# Editing a nanobody against a SirA family protein

The target is a bacterial SirA family protein, possibly a single domain of it.

Target sequence: MSETFPEHWEFDDEFDGGEETCGRVIINLYTYLKPMPPGYRILLISKDPAAPYEFPAWCRMTGNALLDMSHPYYLVEYKPQLKKE

Starting nanobody, numbered sequentially along the chain: QVQLVETGGGLVQAGGSLRLSCAASGNISYIHIMGWFRQAPGKQRELVAAILIDGGTNYADSVKGRFTISRDNTKGSVYLQMNSLKPEDTAVYYCAALTLSRSGRLEQYWGRGTQVTVSS

Modelled complex:
Amino acid sequence: MSETFPEHWEFDDEFDGGEETCGRVIINLYTYLKPMPPGYRILLISKDPAAPYEFPAWCRMTGNALLDMSHPYYLVEYKPQLKKE
Amino acid sequence: QVQLVETGGGLVQAGGSLRLSCAASGNISYIHIMGWFRQAPGKQRELVAAILIDGGTNYADSVKGRFTISRDNTKGSVYLQMNSLKPEDTAVYYCAALTLSRSGRLEQYWGRGTQVTVSS
């Protein structure tokens, strides 16, 4: 089966989590994304075997869009939220 | 582990208000994010609102300006104030929590759900 990984994805930046646990990666990624504009797309790279299960949950809870994934690659779109007045 | 119990659901007229509460028990010191999802008959479960580690909030576009999420850090509780309710808000509402262990593992937990019905 032919796999169409990052070559077809459109992204603005890469974030390499390497073999770090998902918890460490998301803490750093969350901070990294704060200054970025809405819609900023990042190629997240994570070799943590739990990543296919844990990153979708994090995206779901934060509202950042997980546009596509093929371990170890995750295409995430940043969707910063408006604060309550 | 973490257990989540929702309260506050019920039947309300369109334009009315409800306040949902979710109480967490167990290893609540590991809870990283709490929030609310909903599922209407025949539809996929969708995020309604979440409150993040830095106090930031995330709302579905369909509820912005009408719903407010808040938390009581001392009680491990999260609340959803739902105003200007519409029939389209009718769903089972689920509390959700995402835990982050010291070993760096993320786990998601769900409550049993509470029914919200908005009649016209």

Nothing here is measured in a lab: the structures and the effect of every edit are computer predictions.

## CDR3 and the target's helices

Problem: The starting nanobody is the current lead, and its CDR3 residue Leu100 packs against the target's Gly23 and Ile27. What does Leu100Tyr do?

Solution: The edit is predicted to be severely damaging. Tyr100 keeps Ile27 but loses Gly23, and the binder's Asn58 loses its hydrogen bond to the target's Thr62 backbone. The large ring probably fits poorly against this helix and shifts the binder.

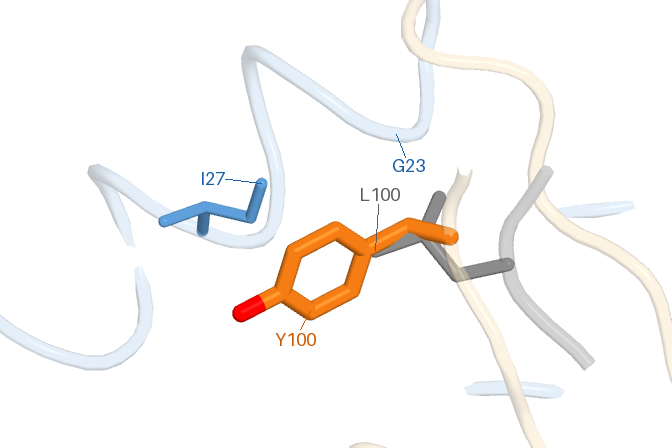
Leu100Tyr beside target Gly23 and Ile27, with the old side chain gray, the new one orange and target residues blue. Each close-up shows one of several predicted models, with close polar atoms joined by dashes; only those that persist from model to model count as bonds in the text.

Problem: How does Leu100Ile fare against the same two target residues?

Solution: It is predicted to be tolerated, with no real gain, so leucine stays. Ile100 reaches both Gly23 and Ile27, suggesting that a similarly sized aliphatic group can do the same job.

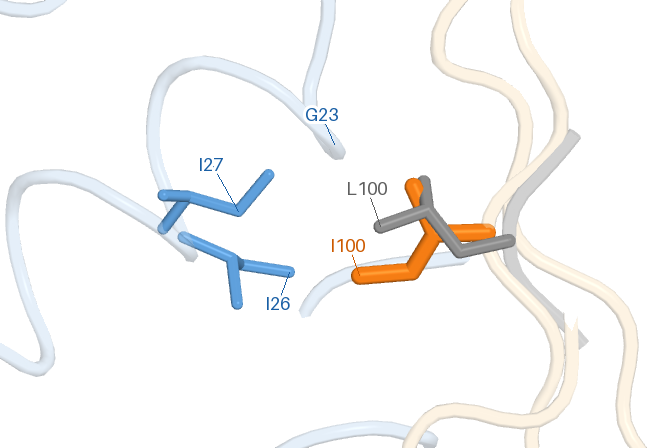
Leu100Ile with target Gly23, Ile26 and Ile27.

Problem: Leu98, also in CDR3, rests on the target's Trp58 and Met61. What follows from Leu98Trp?

Solution: This step is predicted to be highly damaging. The variant has no reliable modelled placement on the target, so its contacts cannot be read. Tryptophan may simply be too big for the space leucine fills.

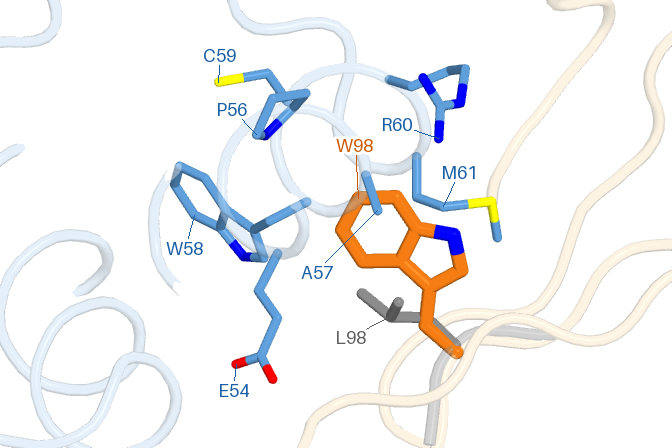
Leu98Trp laid onto the earlier design's pose, with nearby target residues including Trp58 and Met61.

Problem: The binder's Arg105 forms salt bridges with the target's Asp48 and Glu54 and leans on Thr21. What is the effect of Arg105Lys?

Solution: The swap is predicted to be very damaging, and where the variant sits becomes uncertain. Positive charge alone appears insufficient. Arginine's broad guanidinium group can engage two carboxylates at once, which lysine's single amine may fail to reproduce.

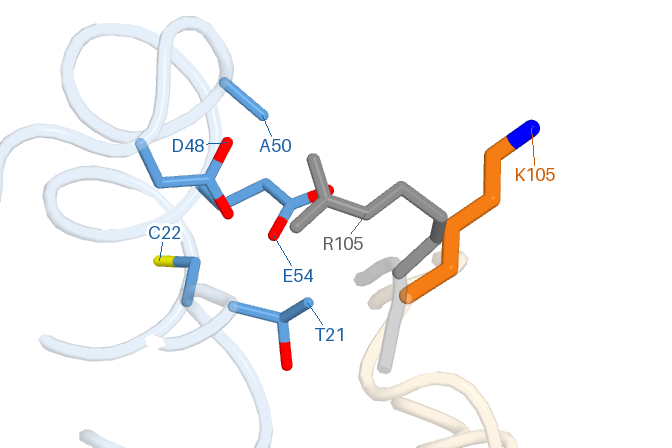
Arg105Lys with target Thr21, Cys22, Asp48, Ala50 and Glu54.

Problem: Ser103 of CDR3 only grazes the target's Thr21. What happens with Ser103Lys?

Solution: The change is predicted to be damaging. Lys103 makes the same marginal contact, so the contacts do not explain the loss.

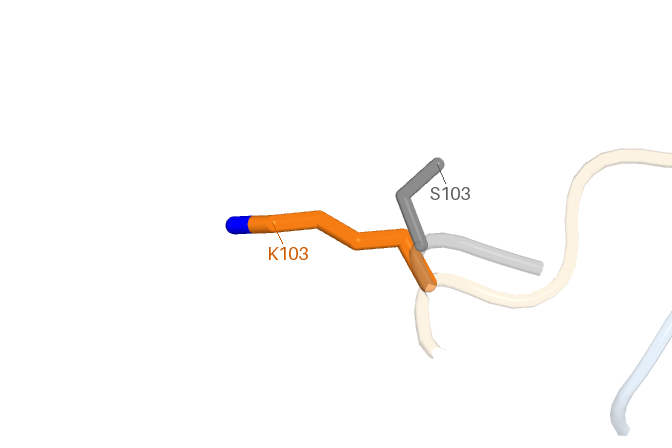
Ser103Lys, with no target residue near enough to be drawn.

Problem: The binder's Leu106 nestles against the target's Cys22, Gly23, Ile26 and Glu54, and its backbone hydrogen-bonds to Glu54. How does Leu106Tyr compare?

Solution: Tyrosine is predicted to be damaging here. It keeps the backbone bond and reaches the target's Trp58, but gives up Cys22. The binder's Leu98 loses Trp58, and its Phe37 loses the target's Arg60, suggesting that the ring displaces neighbouring packing.

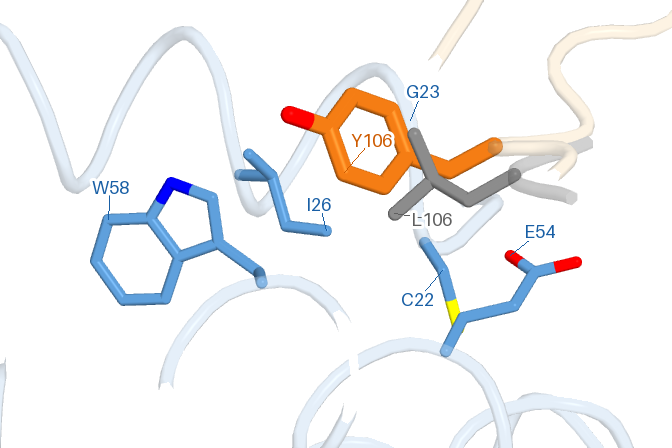
Leu106Tyr with target Cys22, Gly23, Ile26, Glu54 and Trp58.

Problem: Back at Leu100, which lies on the target's Gly23 and Ile27, what does Leu100Lys do?

Solution: The edit is predicted to be severely damaging, leaving no trustworthy model of the complex. A charged amine probably suits this nonpolar patch poorly. The starting nanobody remains the current lead.

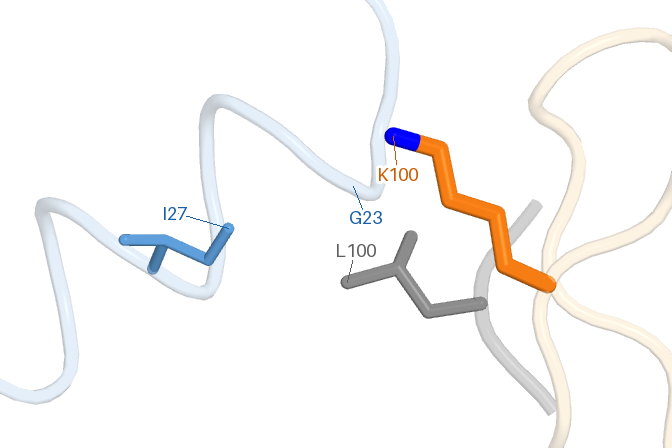
Leu100Lys laid onto the earlier design's pose, beside target Gly23 and Ile27.

## CDR2 and the target's C-terminal tail

Problem: Thr57 in CDR2 lightly brushes the target's Gln81 and Leu82. What comes of Thr57Ile?

Solution: This step is predicted to be strongly advantageous, and it enters the current lead. Ile57 packs against the target's Lys84 and makes a backbone-to-backbone hydrogen bond with Leu82. The binder's Asn58 side chain and Tyr59 backbone also gain hydrogen bonds to the target's Lys79. Replacing a hydroxyl with hydrocarbon probably helps the tail settle alongside CDR2, where the backbones can pair.

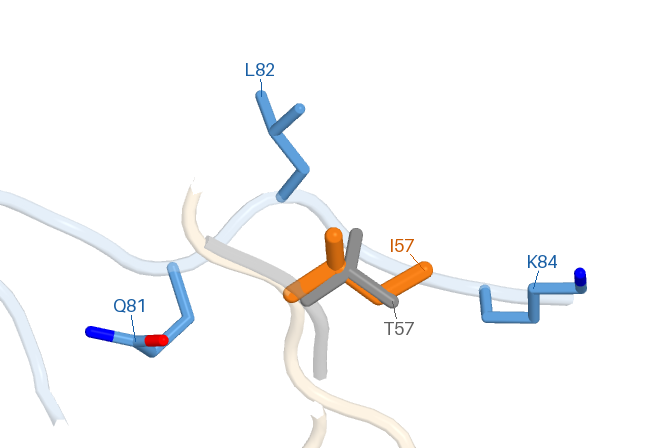
Thr57Ile with target Gln81, Leu82 and Lys84.

## CDR3 and CDR1 on the helical face

Problem: With Ile57 in place, the binder's Leu100 still touches the target's Gly23 and Ile27. How does Leu100Ile fare in this setting?

Solution: Again it is predicted to be tolerated without improving anything, and it is not kept. Ile100 trades Gly23 for Ile26 while holding Ile27. Aliphatic character and size seem to matter more than the exact contacts.

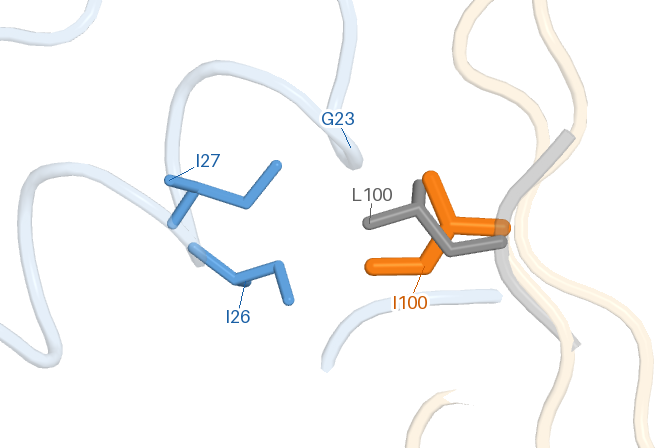
Leu100Ile with target Gly23, Ile26 and Ile27.

Problem: Ala96, at the base of CDR3, touches the target's Met61. What does Ala96Ile bring?

Solution: It is predicted to be highly damaging. Ile96 still touches Met61, but the binder's Asn58 loses its hydrogen bonds to the target's Thr62 and Lys79, and Tyr59 loses its own to Lys79. The added bulk may act as a wedge that pulls CDR2 out of position.

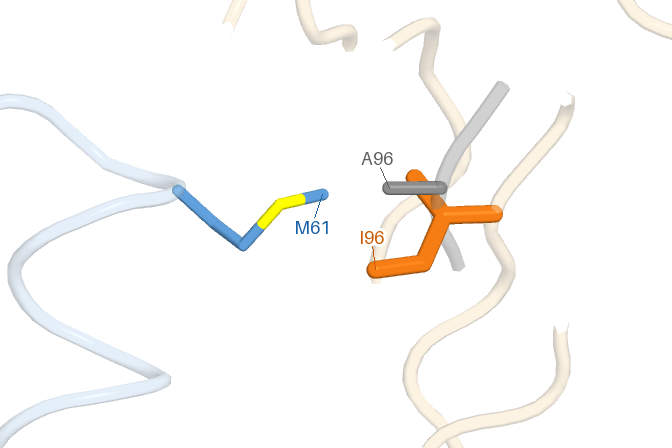
Ala96Ile beside target Met61.

Problem: Ile33 in CDR1 also packs against the target's Met61. What is the result of Ile33Pro?

Solution: Proline is predicted to be damaging. It retains the Met61 contact, but the binder's Ala50 loses Met61 and its Asn58 stops packing on the target's Thr62. These small shifts explain little, though proline's rigid ring and missing backbone NH could disturb the local fold.

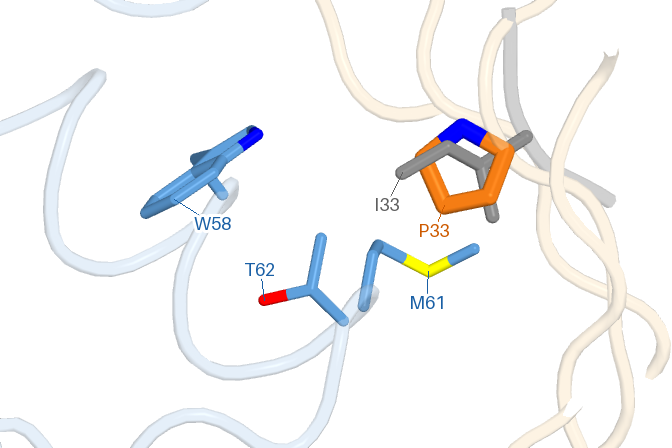
Ile33Pro with target Trp58, Met61 and Thr62.

## CDR2 near the target's Tyr30

Problem: Leu52 of CDR2 lies against the target's Tyr30 and Gln81. What does Leu52Phe do?

Solution: The edit is predicted to be advantageous and joins Ile57 in the current lead. Phe52 keeps both contacts and adds the target's Thr62, although a few packing contacts elsewhere disappear. Its broad ring likely fills the space between the helices and the tail more fully.

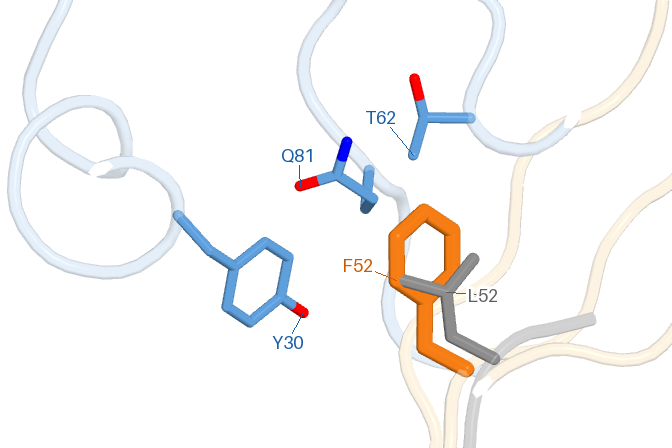
Leu52Phe with target Tyr30, Thr62 and Gln81.

## CDR3 beside the target's Cys22 and Glu54

Problem: The binder's Leu106 still contacts the target's Cys22, Gly23, Ile26 and Glu54, with a backbone bond to Glu54. What happens with Leu106Ala?

Solution: Alanine is predicted to be tolerated, performing about as well as leucine, which stays. Ala106 retains only the packing and backbone bond with Glu54, while the binder's Leu100 shifts from Gly23 to Ile26. Much of leucine's packing thus appears dispensable.

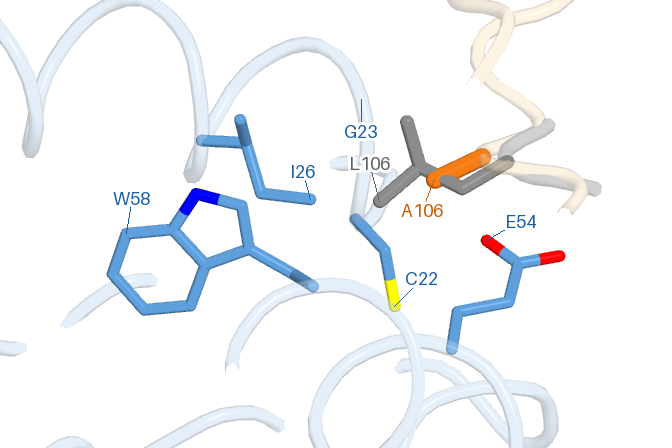
Leu106Ala with target Cys22, Gly23, Ile26, Glu54 and Trp58.

Problem: Against those same four target partners of leucine, how does Leu106Ile fare?

Solution: This too is predicted to be tolerated, and the current lead is unchanged. Ile106 reproduces all four contacts and the backbone bond. The site seems to accept small or medium aliphatic groups equally.

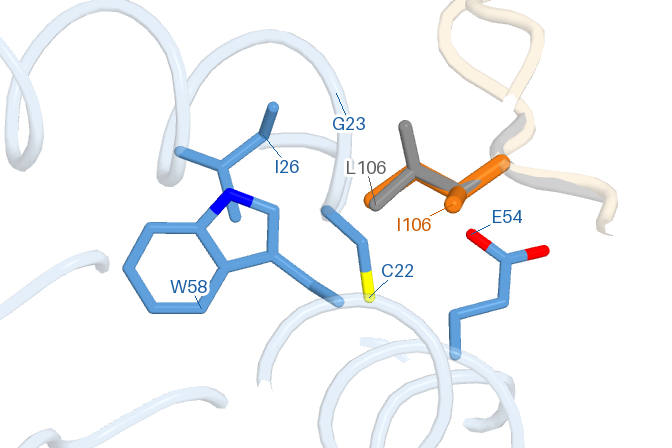
Leu106Ile with target Cys22, Gly23, Ile26, Glu54 and Trp58.

## CDR2 from Tyr30 to the tail

Problem: Ile53 in CDR2 has no consistent contact with the target. What follows from Ile53Phe?

Solution: The change is predicted to be advantageous, so the current lead now carries Phe52, Phe53 and Ile57. Phe53 packs against the target's Tyr30, and His32 in CDR1 gains contact with the target's Ile26. The longer aromatic side chain probably spans a gap that isoleucine leaves open.

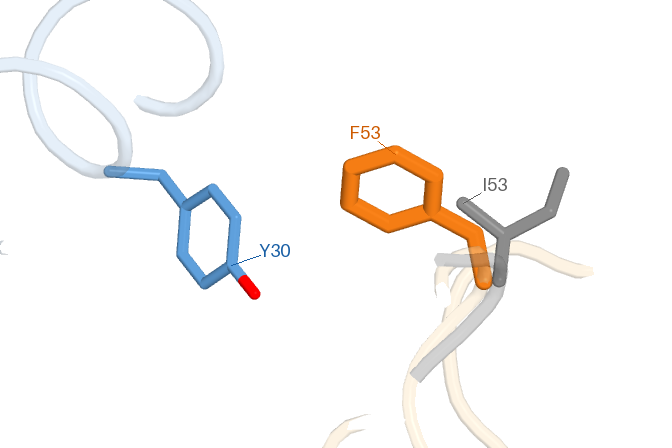
Ile53Phe beside target Tyr30.

Problem: The binder's Ile57 packs on the target's Lys84 and pairs its backbone with Leu82. What is the effect of Ile57Val?

Solution: Valine is predicted to be tolerated, with no advantage, so isoleucine stays. Val57 keeps the backbone bond and packs on Leu82 instead of Lys84. Since valine is nearly threonine's shape, the earlier gain probably owes more to nonpolar character than to length.

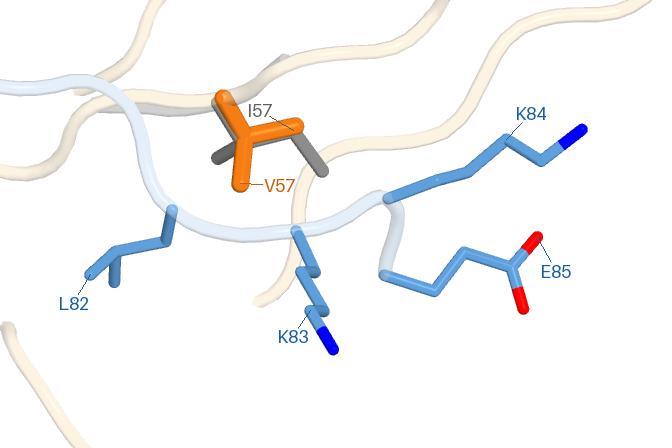
Ile57Val with target Leu82, Lys83, Lys84 and Glu85.

## CDR3 against the target's Ile26 and Glu54

Problem: The binder's Leu106 continues to touch the target's Cys22, Gly23, Ile26 and Glu54 and to bond to Glu54 through its backbone. What does Leu106Asn do?

Solution: The step is predicted to be very damaging. Asn106 keeps only its packing and backbone bond with Glu54, and the binder's His32 loses Ile26. Alanine gives up the same side-chain contacts harmlessly, so the likelier cause is a polar amide in a largely nonpolar niche.

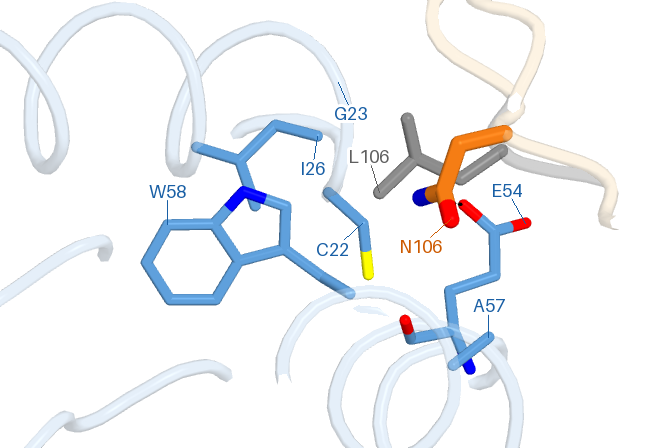
Leu106Asn with target Cys22, Gly23, Ile26, Glu54, Ala57 and Trp58.

## CDR2 along the target's Lys79 to Leu82

Problem: The binder's Asn58 hydrogen-bonds to the backbone of the target's Thr62 and rests on Gln81. How does Asn58Thr compare?

Solution: The edit is predicted to be tolerated, making little difference, and is not adopted. Thr58 merely skims the target's Thr62, Lys79 and Pro80. The asparagine hydrogen bond therefore seems unnecessary in this design.

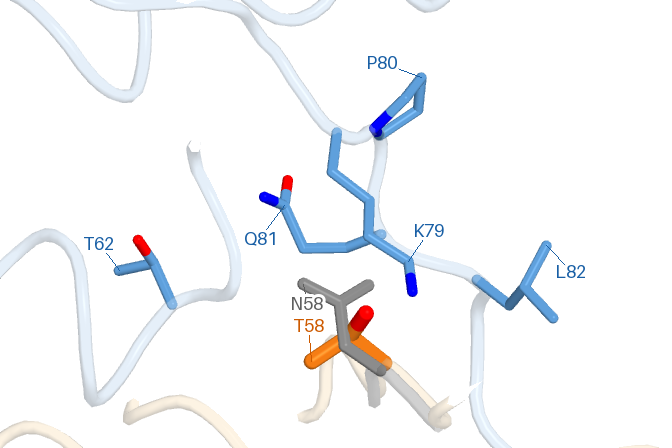
Asn58Thr with target Thr62, Lys79, Pro80, Gln81 and Leu82.

Problem: The binder's Tyr59 packs against the target's Leu82, and its backbone hydrogen-bonds to Lys79. What comes of Tyr59Val?

Solution: Valine is predicted to be tolerated but no better, so tyrosine remains. Val59 keeps the backbone bond and loses Leu82, which the binder's Ile57 now touches. The ring appears replaceable, perhaps because this neighbour compensates.

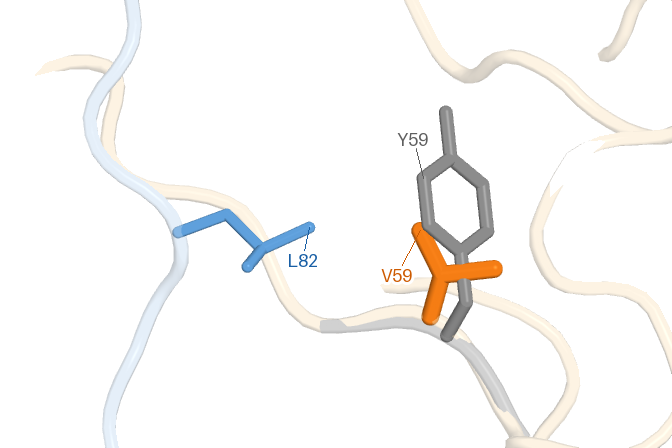
Tyr59Val beside target Leu82.

## The resulting design

The best design overall carries Leu52Phe, Ile53Phe and Thr57Ile, all in CDR2. It is predicted to be far better than the starting nanobody, and its interface is modelled with confidence.

Final sequence: QVQLVETGGGLVQAGGSLRLSCAASGNISYIHIMGWFRQAPGKQRELVAAIFFDGGINYADSVKGRFTISRDNTKGSVYLQMNSLKPEDTAVYYCAALTLSRSGRLEQYWGRGTQVTVSS

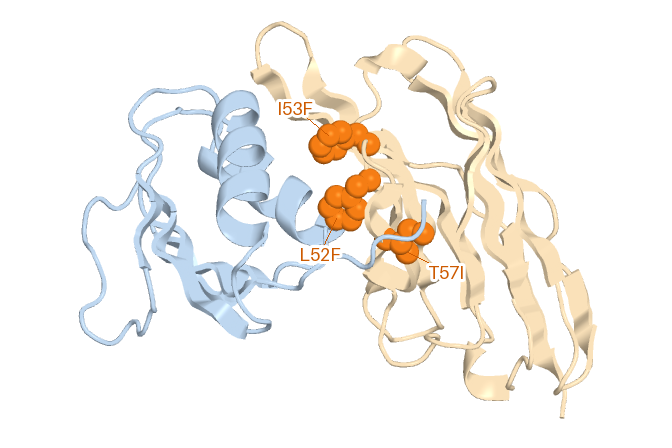
The whole final complex, with the target pale blue, the binder pale orange and the side chains that differ from the start as orange spheres.

## What this target wants from a binder

In CDR2, the predictions favor phenylalanine at binder positions 52 and 53, both packing on the target's Tyr30. They also favor isoleucine or valine over threonine at 57, where the backbone pairs with the target's tail. Positions 58 and 59 are more forgiving, accepting threonine and valine respectively.

On the helical face, they favor keeping Ile33, Ala96 and Leu98 around the target's Met61, and Arg105 between its Asp48 and Glu54. Binder position 100 suits leucine or isoleucine, while 106 accepts leucine, isoleucine or alanine.

Some modelled contacts are never tested by an edit. These include the binder's Asp54 with the target's Tyr30 and Lys34, its Phe37 and Gln108 with Arg60 and Met61, and its Gly104 backbone with Gly23.

The predictions argue against extra bulk at binder positions 96, 98, 100 and 106, lysine at 100, 103 or 105, asparagine at 106 and proline at 33. Overall, they favor compact nonpolar side chains where CDR3 meets the helices, an arginine for the acidic pair, and added hydrophobic surface in CDR2.